The target is FliT, a helical chaperone of flagellar assembly, here from Pseudomonadota. Its site is a long surface formed by several helices, with charged and hydrophobic side chains interspersed.

Target sequence: MTSNEMLSTYEALSELTSTMLAAARQGEWDEVASLEARCRDHIGNLQQSGPIALDEREQRAKIAIVRAILQNDARIRALAEPRLHELQQRLSHTRQGQRGMKAYHAHRL

Starting minibinder, 77 residues: MEEKIEKMFEQIKEVAEKIYERIKDADDDEAKEERIELIYFTFRMLGLLKNNPDDDEDVISDYLEEIYKFLKKLLDD

Predicted structure:
């Protein structure tokens, strides 16, 4: 991965988290989940790349982009907390499914 | 500063593990699923931040404090 490809990936994450925040504010939580899955792909690509040298201008751009990503994520989570409580109350009598048995047992927390 | 951030990572890991232990035996539903996926995403974000040691430590610290507050609310819920 080149430095330009790395910065483009961070910019894509910033755009995705901005779109997720807008969706969360509108209560579109299925859209938030779909966009989050795309964020996971980008984060995976960045982690697989390893260290990449950035010049001073590129480093400043990355710092600004990362700041936006973190601010968006923190705001999304603040909106998610009351929604998770509401969803659990609505679904307590009706939810049946196979989705709860993901591969979490393969990972320590 | 590095030591502070490492401590915050550990605190977040501990709270996330407690949330998982509390919910792992609960009835399967979308609310449980979303809590587990939020824990997964949290660890992916922590991994991303660890790979960028030259990033602004004050920004990282502020973010981690917000994540900790969020997870504490989920644990206390």
């Amino acid at each position: 991965m080149t430095s330009n490809e790395m910065l483009s990936t961070y910019e894509a994450l910033s755009e995705l988290t901005s779109t997720m925040l807008a969706a969360a504010r509108q209560g579109e939580w299925d859209e938030v989940a779909s966009l989050e899955a795309r964020c996971r792909d980008h984060i995976g690509n960045l982690q697989q790349s390893g260290p990449i040298a950035l010049d001073e201008r590129e480093q400043r751009a990355k710092i600004a982009i990362v700041r936006a990503i973190l601010q968006n994520d923190a705001r999304i989570r603040a909106l998610a907390e009351p929604r998770l409580h509401e969803l659990q109350q609505r679904l307590s009598h009706t939810r049946q499914g196979q989705r709860g048995m993901k591969a979490y047992h393969a990972h320590r927390l | 500063m590095e030591e502070k951030i490492e401590k915050m990572f550990e605190q977040i890991k501990e709270v996330a593990e407690k949330i998982y232990e509390r919910i792992k035996d609960a009835d399967d539903d979308e609310a449980k699923e979303e809590r587990i996926e939020l824990i997964y995403f949290t660890f992916r974000m922590l991994g991303l931040l660890k790979n960028n040691p030259d990033d602004d430590e004050d920004v990282i610290s502020d973010y981690l404090e917000e994540i900790y507050k969020f997870l504490k609310k989920l644990l206390d819920d």

The binder meets FliT mainly through its second and third helices and the loop between them. Every structure and binding outcome here is predicted by computation, and none is measured.

We begin with Glu37Asp in the second helix, and computed binding goes down. The binder's Glu37 forms a salt bridge with FliT's Arg40, despite lying near the like-charged Glu36. Aspartate keeps the charge but holds no steady contact, probably because it is one carbon shorter.

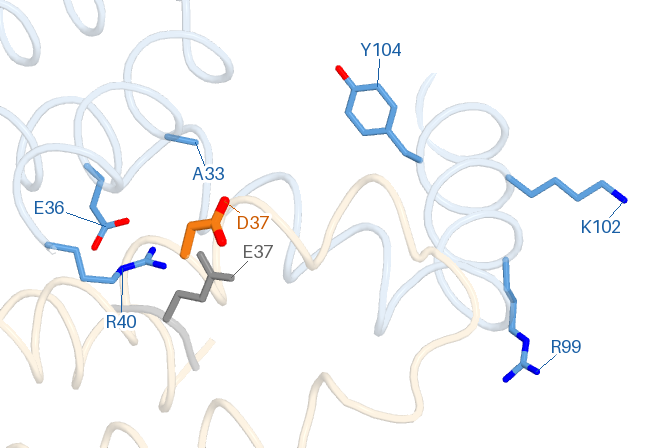
Glu37Asp with FliT's Glu36 and Arg40, showing the old side chain in gray, the new in orange and target residues in blue. The close-ups each come from a single predicted structure, whose polar contacts are dashed; the text follows the consensus of the predictions, so the two can differ.

Glu34Ser, one turn earlier, underperforms badly in silico. The glutamate does two jobs, pairing with the target's Arg83 and resting against Leu84. Serine only grazes Leu84, so both charge and length seem to matter.

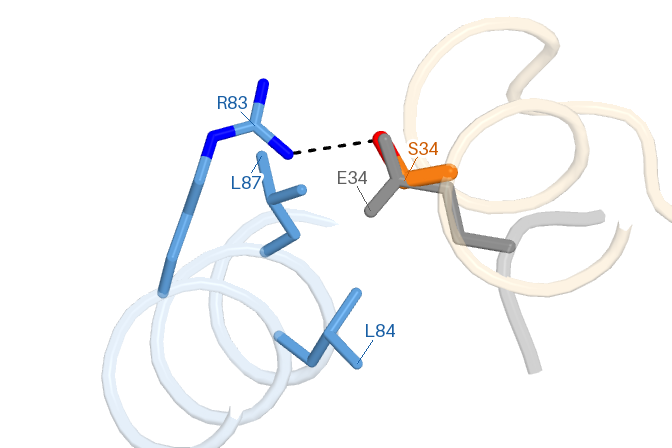
Glu34Ser with the target's Arg83, Leu84 and Leu87.

With Gly47Asp, computed binding drops sharply. This second-helix glycine just brushes FliT's Gln47, and with aspartate there the complex cannot be placed reliably. There may be little room for a charged side chain.

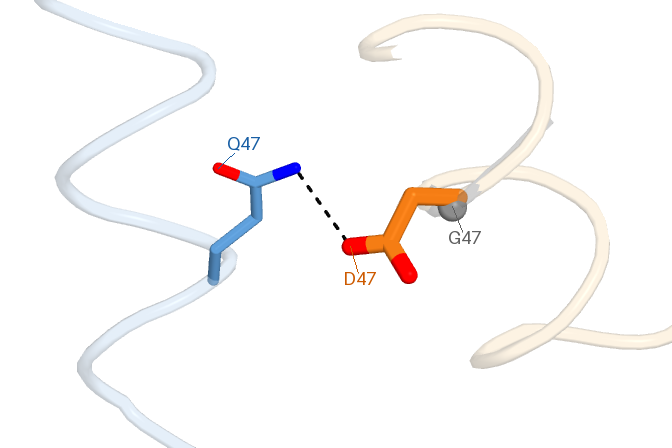
Gly47Asp beside FliT's Gln47.

Ala16Ile, in the first helix, underperforms in silico. Neither residue holds a steady contact with FliT, yet the binder shifts, gaining contacts with the target's Arg90 and Leu91 while its Glu34 leaves Leu84. The effect is presumably indirect, and the contacts do not settle its cause.

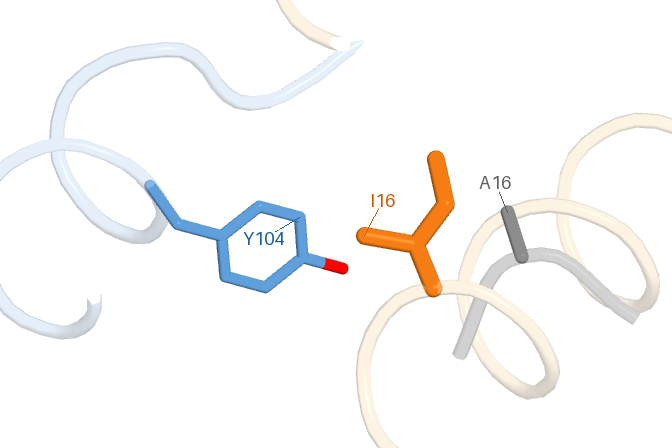
Ala16Ile with the target's Tyr104.

The next design combines Tyr40Arg, Leu48His and Phe70Trp, and computed binding falls steeply. In the current lead, still the starting binder, Tyr40 has no stable partner, Leu48 nestles against FliT's Tyr10, Ile43 and Leu46, and Phe70 lies along Arg77 and Glu81. The variant has no dependable binding position. Polar histidine may suit that greasy patch poorly, but the three swaps cannot be separated.

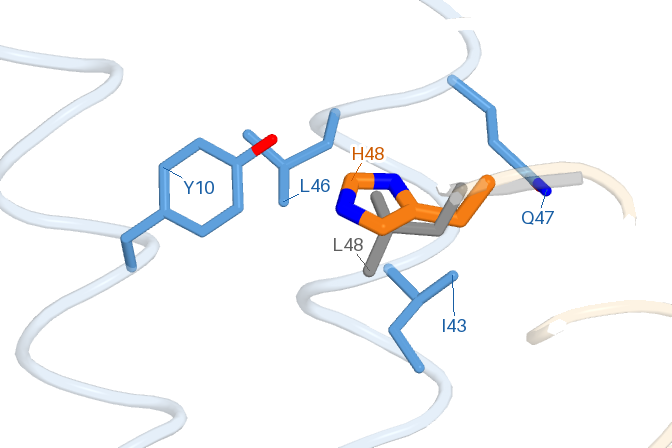
Leu48His with FliT's Tyr10, Ile43, Leu46 and Gln47.

Leu48Ile, Asp54Asn and Phe70Met together also underperform by a wide margin in silico. Again the model finds no convincing arrangement. Asp54, in the loop, only skims the target's Gln59 and Ile63, whereas the other two swaps reshape established packing. Hydrophobicity alone may not suffice at binder positions 48 and 70, though neither is tested singly.

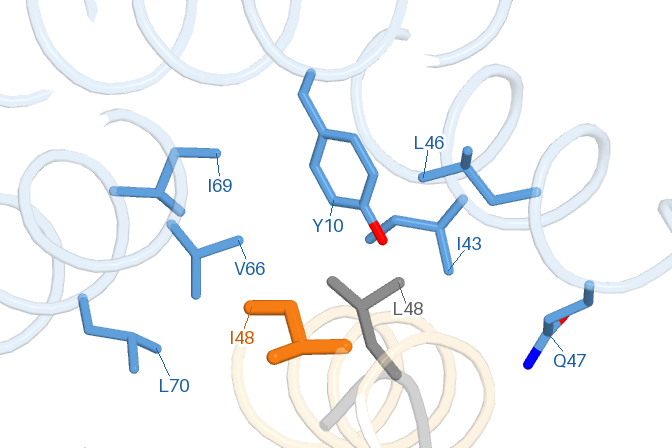
Leu48Ile with target residues including Tyr10, Ile43 and Leu46.

With Asp55Leu, in the same loop, computed binding goes up. The aspartate forms a salt bridge with FliT's Lys62, while leucine instead settles against Ile63 and Val66. Covering those nonpolar side chains plausibly repays more than an ion pair competing with water. Elsewhere, the binder's Leu48 loses touch with Ile43 and Leu46, and its Ala31 and Glu34 gain packing on Leu91 and Leu87. This design becomes the current lead.

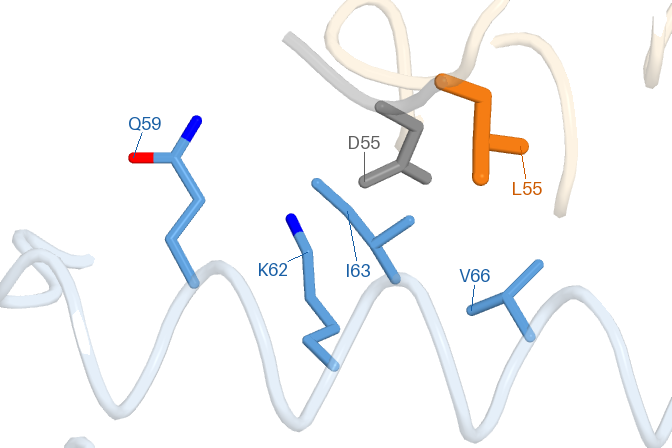
Asp55Leu with the target's Gln59, Lys62, Ile63 and Val66.

Adding Leu38Asn, Leu49Met and Asp54Gln sends computed binding far down. Asparagine, like the leucine before it, makes only glancing contact, and methionine stays on FliT's Leu70. In the current lead, Asp54 engages the target's Gln59, Lys62 and Ile63, and glutamine keeps all but the Lys62 salt bridge. The binder also shifts and loses salt bridges to Arg83 and Arg90, so no single cause stands out.

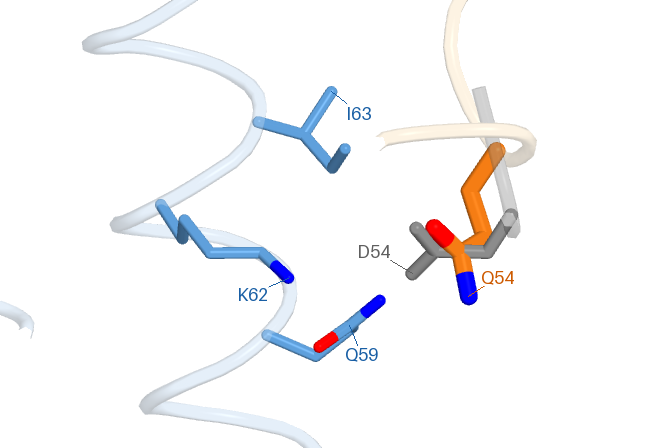
Asp54Gln with FliT's Gln59, Lys62 and Ile63.

Tyr63Val, in the third helix, underperforms heavily in silico. Tyrosine lies against the target's Leu70 and Asp73 and hydrogen-bonds to that aspartate. Valine retains only Leu70, suggesting that the ring's reach and its hydroxyl are valuable together.

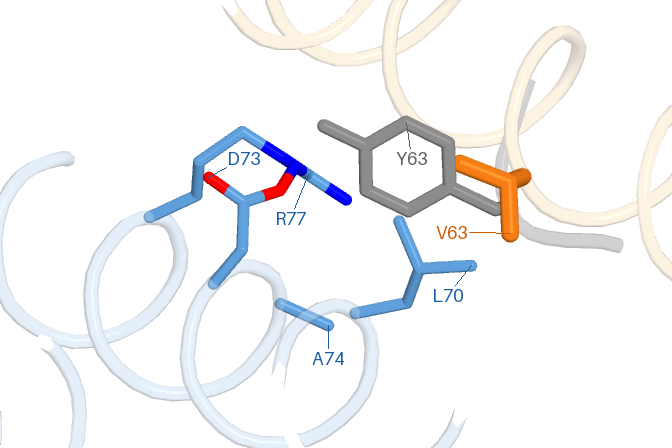
Tyr63Val with the target's Leu70, Asp73, Ala74 and Arg77.

Computed binding goes down with Arg35Leu, Tyr63Ser and Asp77Val. Arg35 normally hydrogen-bonds to FliT's Gln88 and the backbone of Leu84, and Asp77, at the binder's end, to His85. Now the binder repositions, bringing Leu35 to the target's Val66 and Leu70, while Ser63 and Val77 hold no steady contacts. Losing the tyrosine is a reasonable suspect, given the previous design.

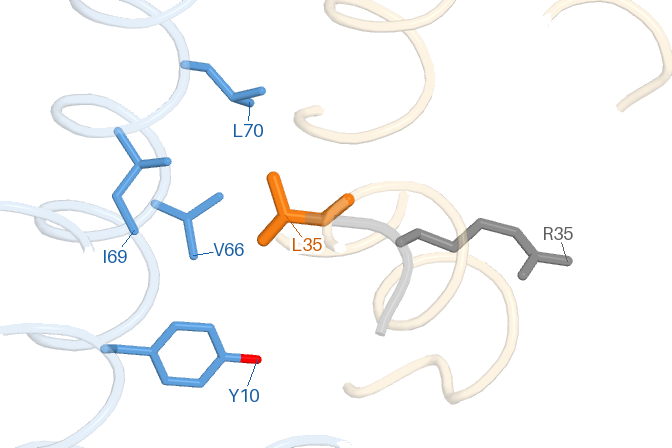
Arg35Leu with FliT's Tyr10, Val66, Ile69 and Leu70, the old binder overlaid on the new pose.

Leu38Arg, in the second helix, leaves computed binding about level. Leucine scarcely reaches the target's Arg77 and Leu84, whereas arginine leans on Leu84 and pairs with Glu36. Salt bridges to Arg83 and Arg90 disappear elsewhere, perhaps cancelling the gain. The current lead stays.

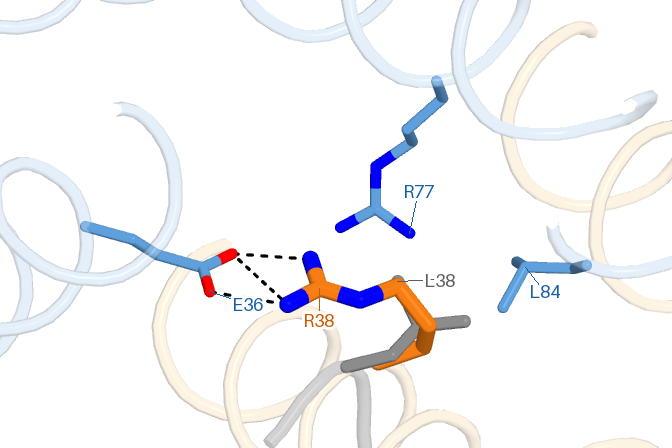
Leu38Arg with the target's Glu36, Arg77 and Leu84.

A design with Glu30Arg, Ala31Trp and Asp77Ser underperforms in silico. Reversing the charge at binder position 30 removes salt bridges to FliT's Arg83 and Arg90. Tryptophan keeps alanine's contact with Leu91 but trades Leu87 for Gln88, and serine gives up the His85 hydrogen bond. A positive charge is a likely mismatch near those arginines, though any of the swaps could contribute.

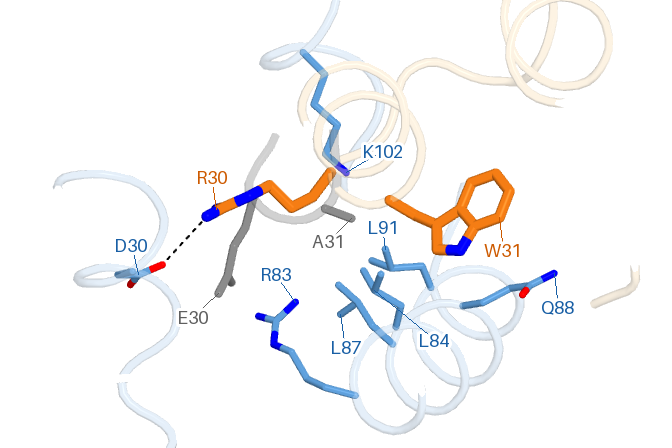
Ala31Trp and Glu30Arg with FliT residues including Arg83, Leu87, Gln88 and Leu91.

With Phe41Leu, Arg44Phe and Asp62Glu, computed binding plunges. In the current lead, Phe41 covers the target's Glu36, Cys39 and Arg40, Arg44 lies along Arg40 and Ile43, and Asp62 has no lasting contact. The variant yields no trustworthy placement, so we cannot see which contacts give way.

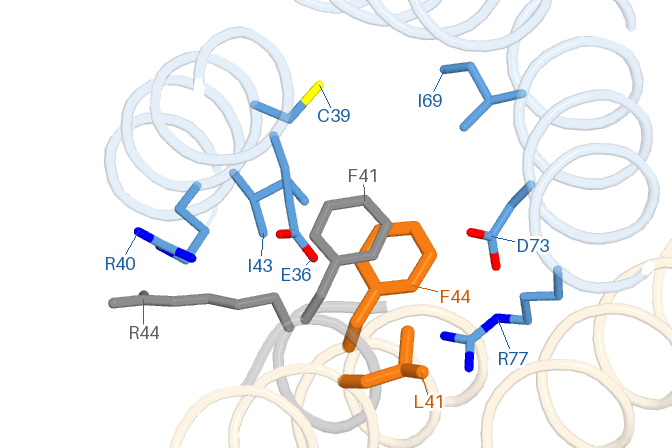
Arg44Phe and Phe41Leu with FliT's Glu36, Cys39, Arg40 and Ile43, the variant overlaid on the earlier design's pose.

Leu38Phe, Arg44Phe and Asn51Leu together outperform the current lead in silico. Phe38 packs against FliT's Ile76, Arg77, Ala80 and Leu84, a patch that leucine hardly reached. Phe44 keeps the contacts with Arg40 and Ile43 without putting a positive charge beside the target's arginine. Leu51 rests on Leu46 and Gln47, which asparagine merely brushed. Salt bridges to Arg90 are lost, but broader nonpolar packing probably outweighs them. The credit belongs to the set, and all three swaps carry forward.

Since Arg44Phe is tolerated here, suspicion for the previous design's drop moves toward Phe41Leu.

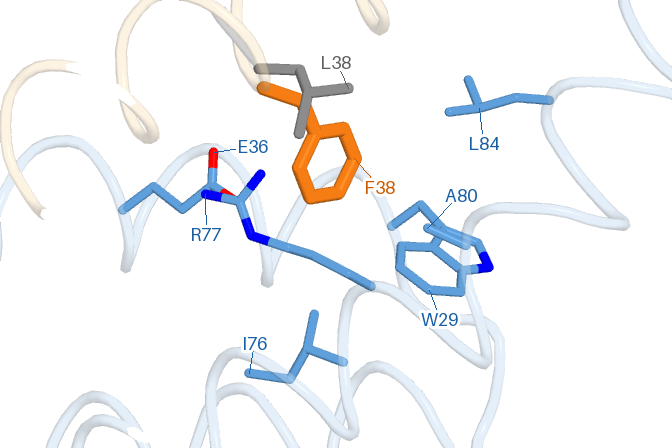
Leu38Phe with target residues including Ile76, Arg77, Ala80 and Leu84.

On this background, Arg35Leu, Leu49Val and Asp77Val leave computed binding essentially unchanged. Leu35 exchanges the hydrogen bond to FliT's Gln88 for packing on Leu84 and Leu91. Val49 still meets Leu70, and Val77 touches His85 without hydrogen-bonding. These positions appear forgiving, which further implicates Tyr63Ser in the earlier trio, although the background differs. The swaps are not kept.

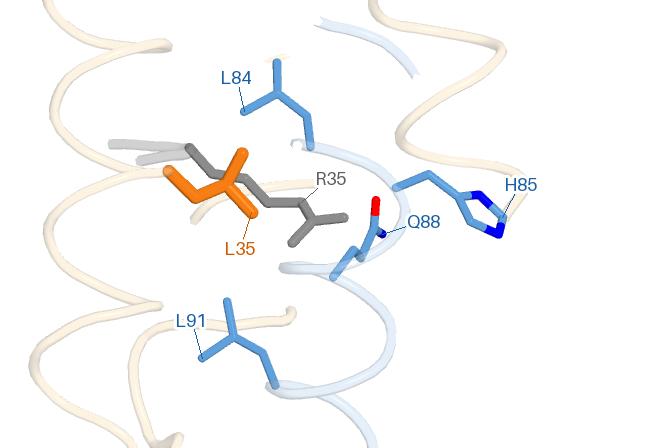
Arg35Leu with FliT's Leu84, His85, Gln88 and Leu91.

Asp27Lys, Phe41Tyr and Leu49Ile lower computed binding. Lysine, in a loop, loses a faint contact with the target's Arg95, and isoleucine stays on Leu70. Phe41 in the current lead touches FliT's Met20, Glu36, Cys39, Arg40 and Asp73. Tyrosine gains a hydrogen bond to Asp73 but no longer packs on Cys39 or Arg40. That may be a poor trade, though it is not isolated.

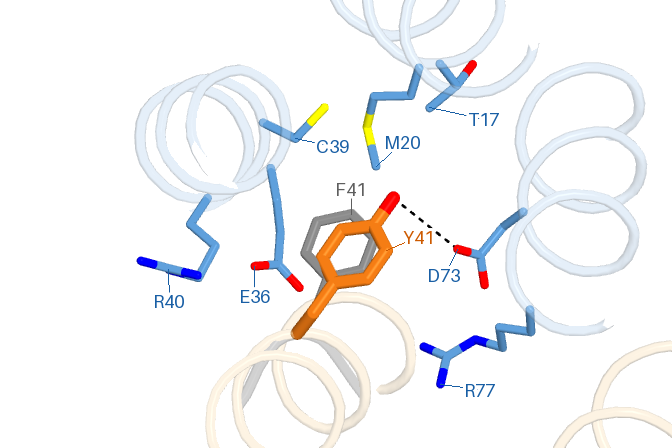
Phe41Tyr with target residues including Met20, Glu36, Cys39, Arg40 and Asp73.

The best design overall carries Leu38Phe, Arg44Phe, Asn51Leu and Asp55Leu. It far outperforms the starting binder in silico, with a confidently predicted interface.

Final sequence: MEEKIEKMFEQIKEVAEKIYERIKDADDDEAKEERIEFIYFTFFMLGLLKLNPDLDEDVISDYLEEIYKFLKKLLDD

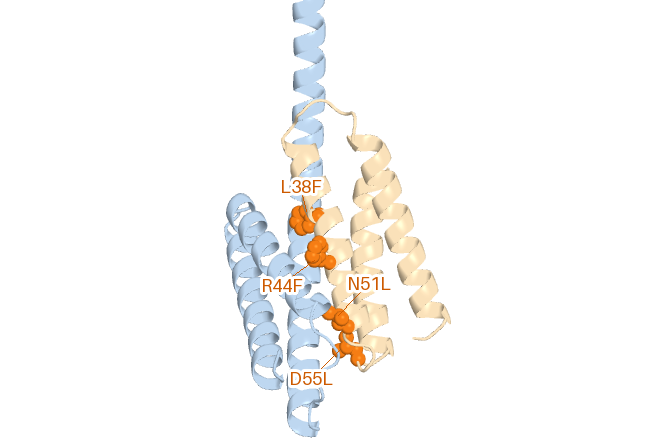
The final complex, with FliT in pale blue, the binder in pale orange and side chains that differ from the start as orange spheres.

So what does FliT want? The predictions favor a long stripe of hydrophobic side chains on the binder. Leu55 covers the target's Ile63 and Val66, Leu48 meets Tyr10 and Ile43, and Phe41 spans the region around Cys39. Phe38, Phe44 and Leu51, favored as a group, extend that cover, while Phe70 lies across Arg77, Glu81 and Leu84.

The predictions also favor a few specific polar residues: Tyr63 for FliT's Asp73, Glu34 for Arg83, and glutamate over aspartate at binder position 37. Positions 35, 49 and 77 seem more flexible. They argue against shortening those polar side chains, putting aspartate at 47 or isoleucine at 16, and, less certainly, replacing residues 41, 48 and 70 or making position 30 positive. An added salt bridge or hydrogen bond does not by itself raise predicted binding, and the modelled gains come with better coverage of FliT's nonpolar surface.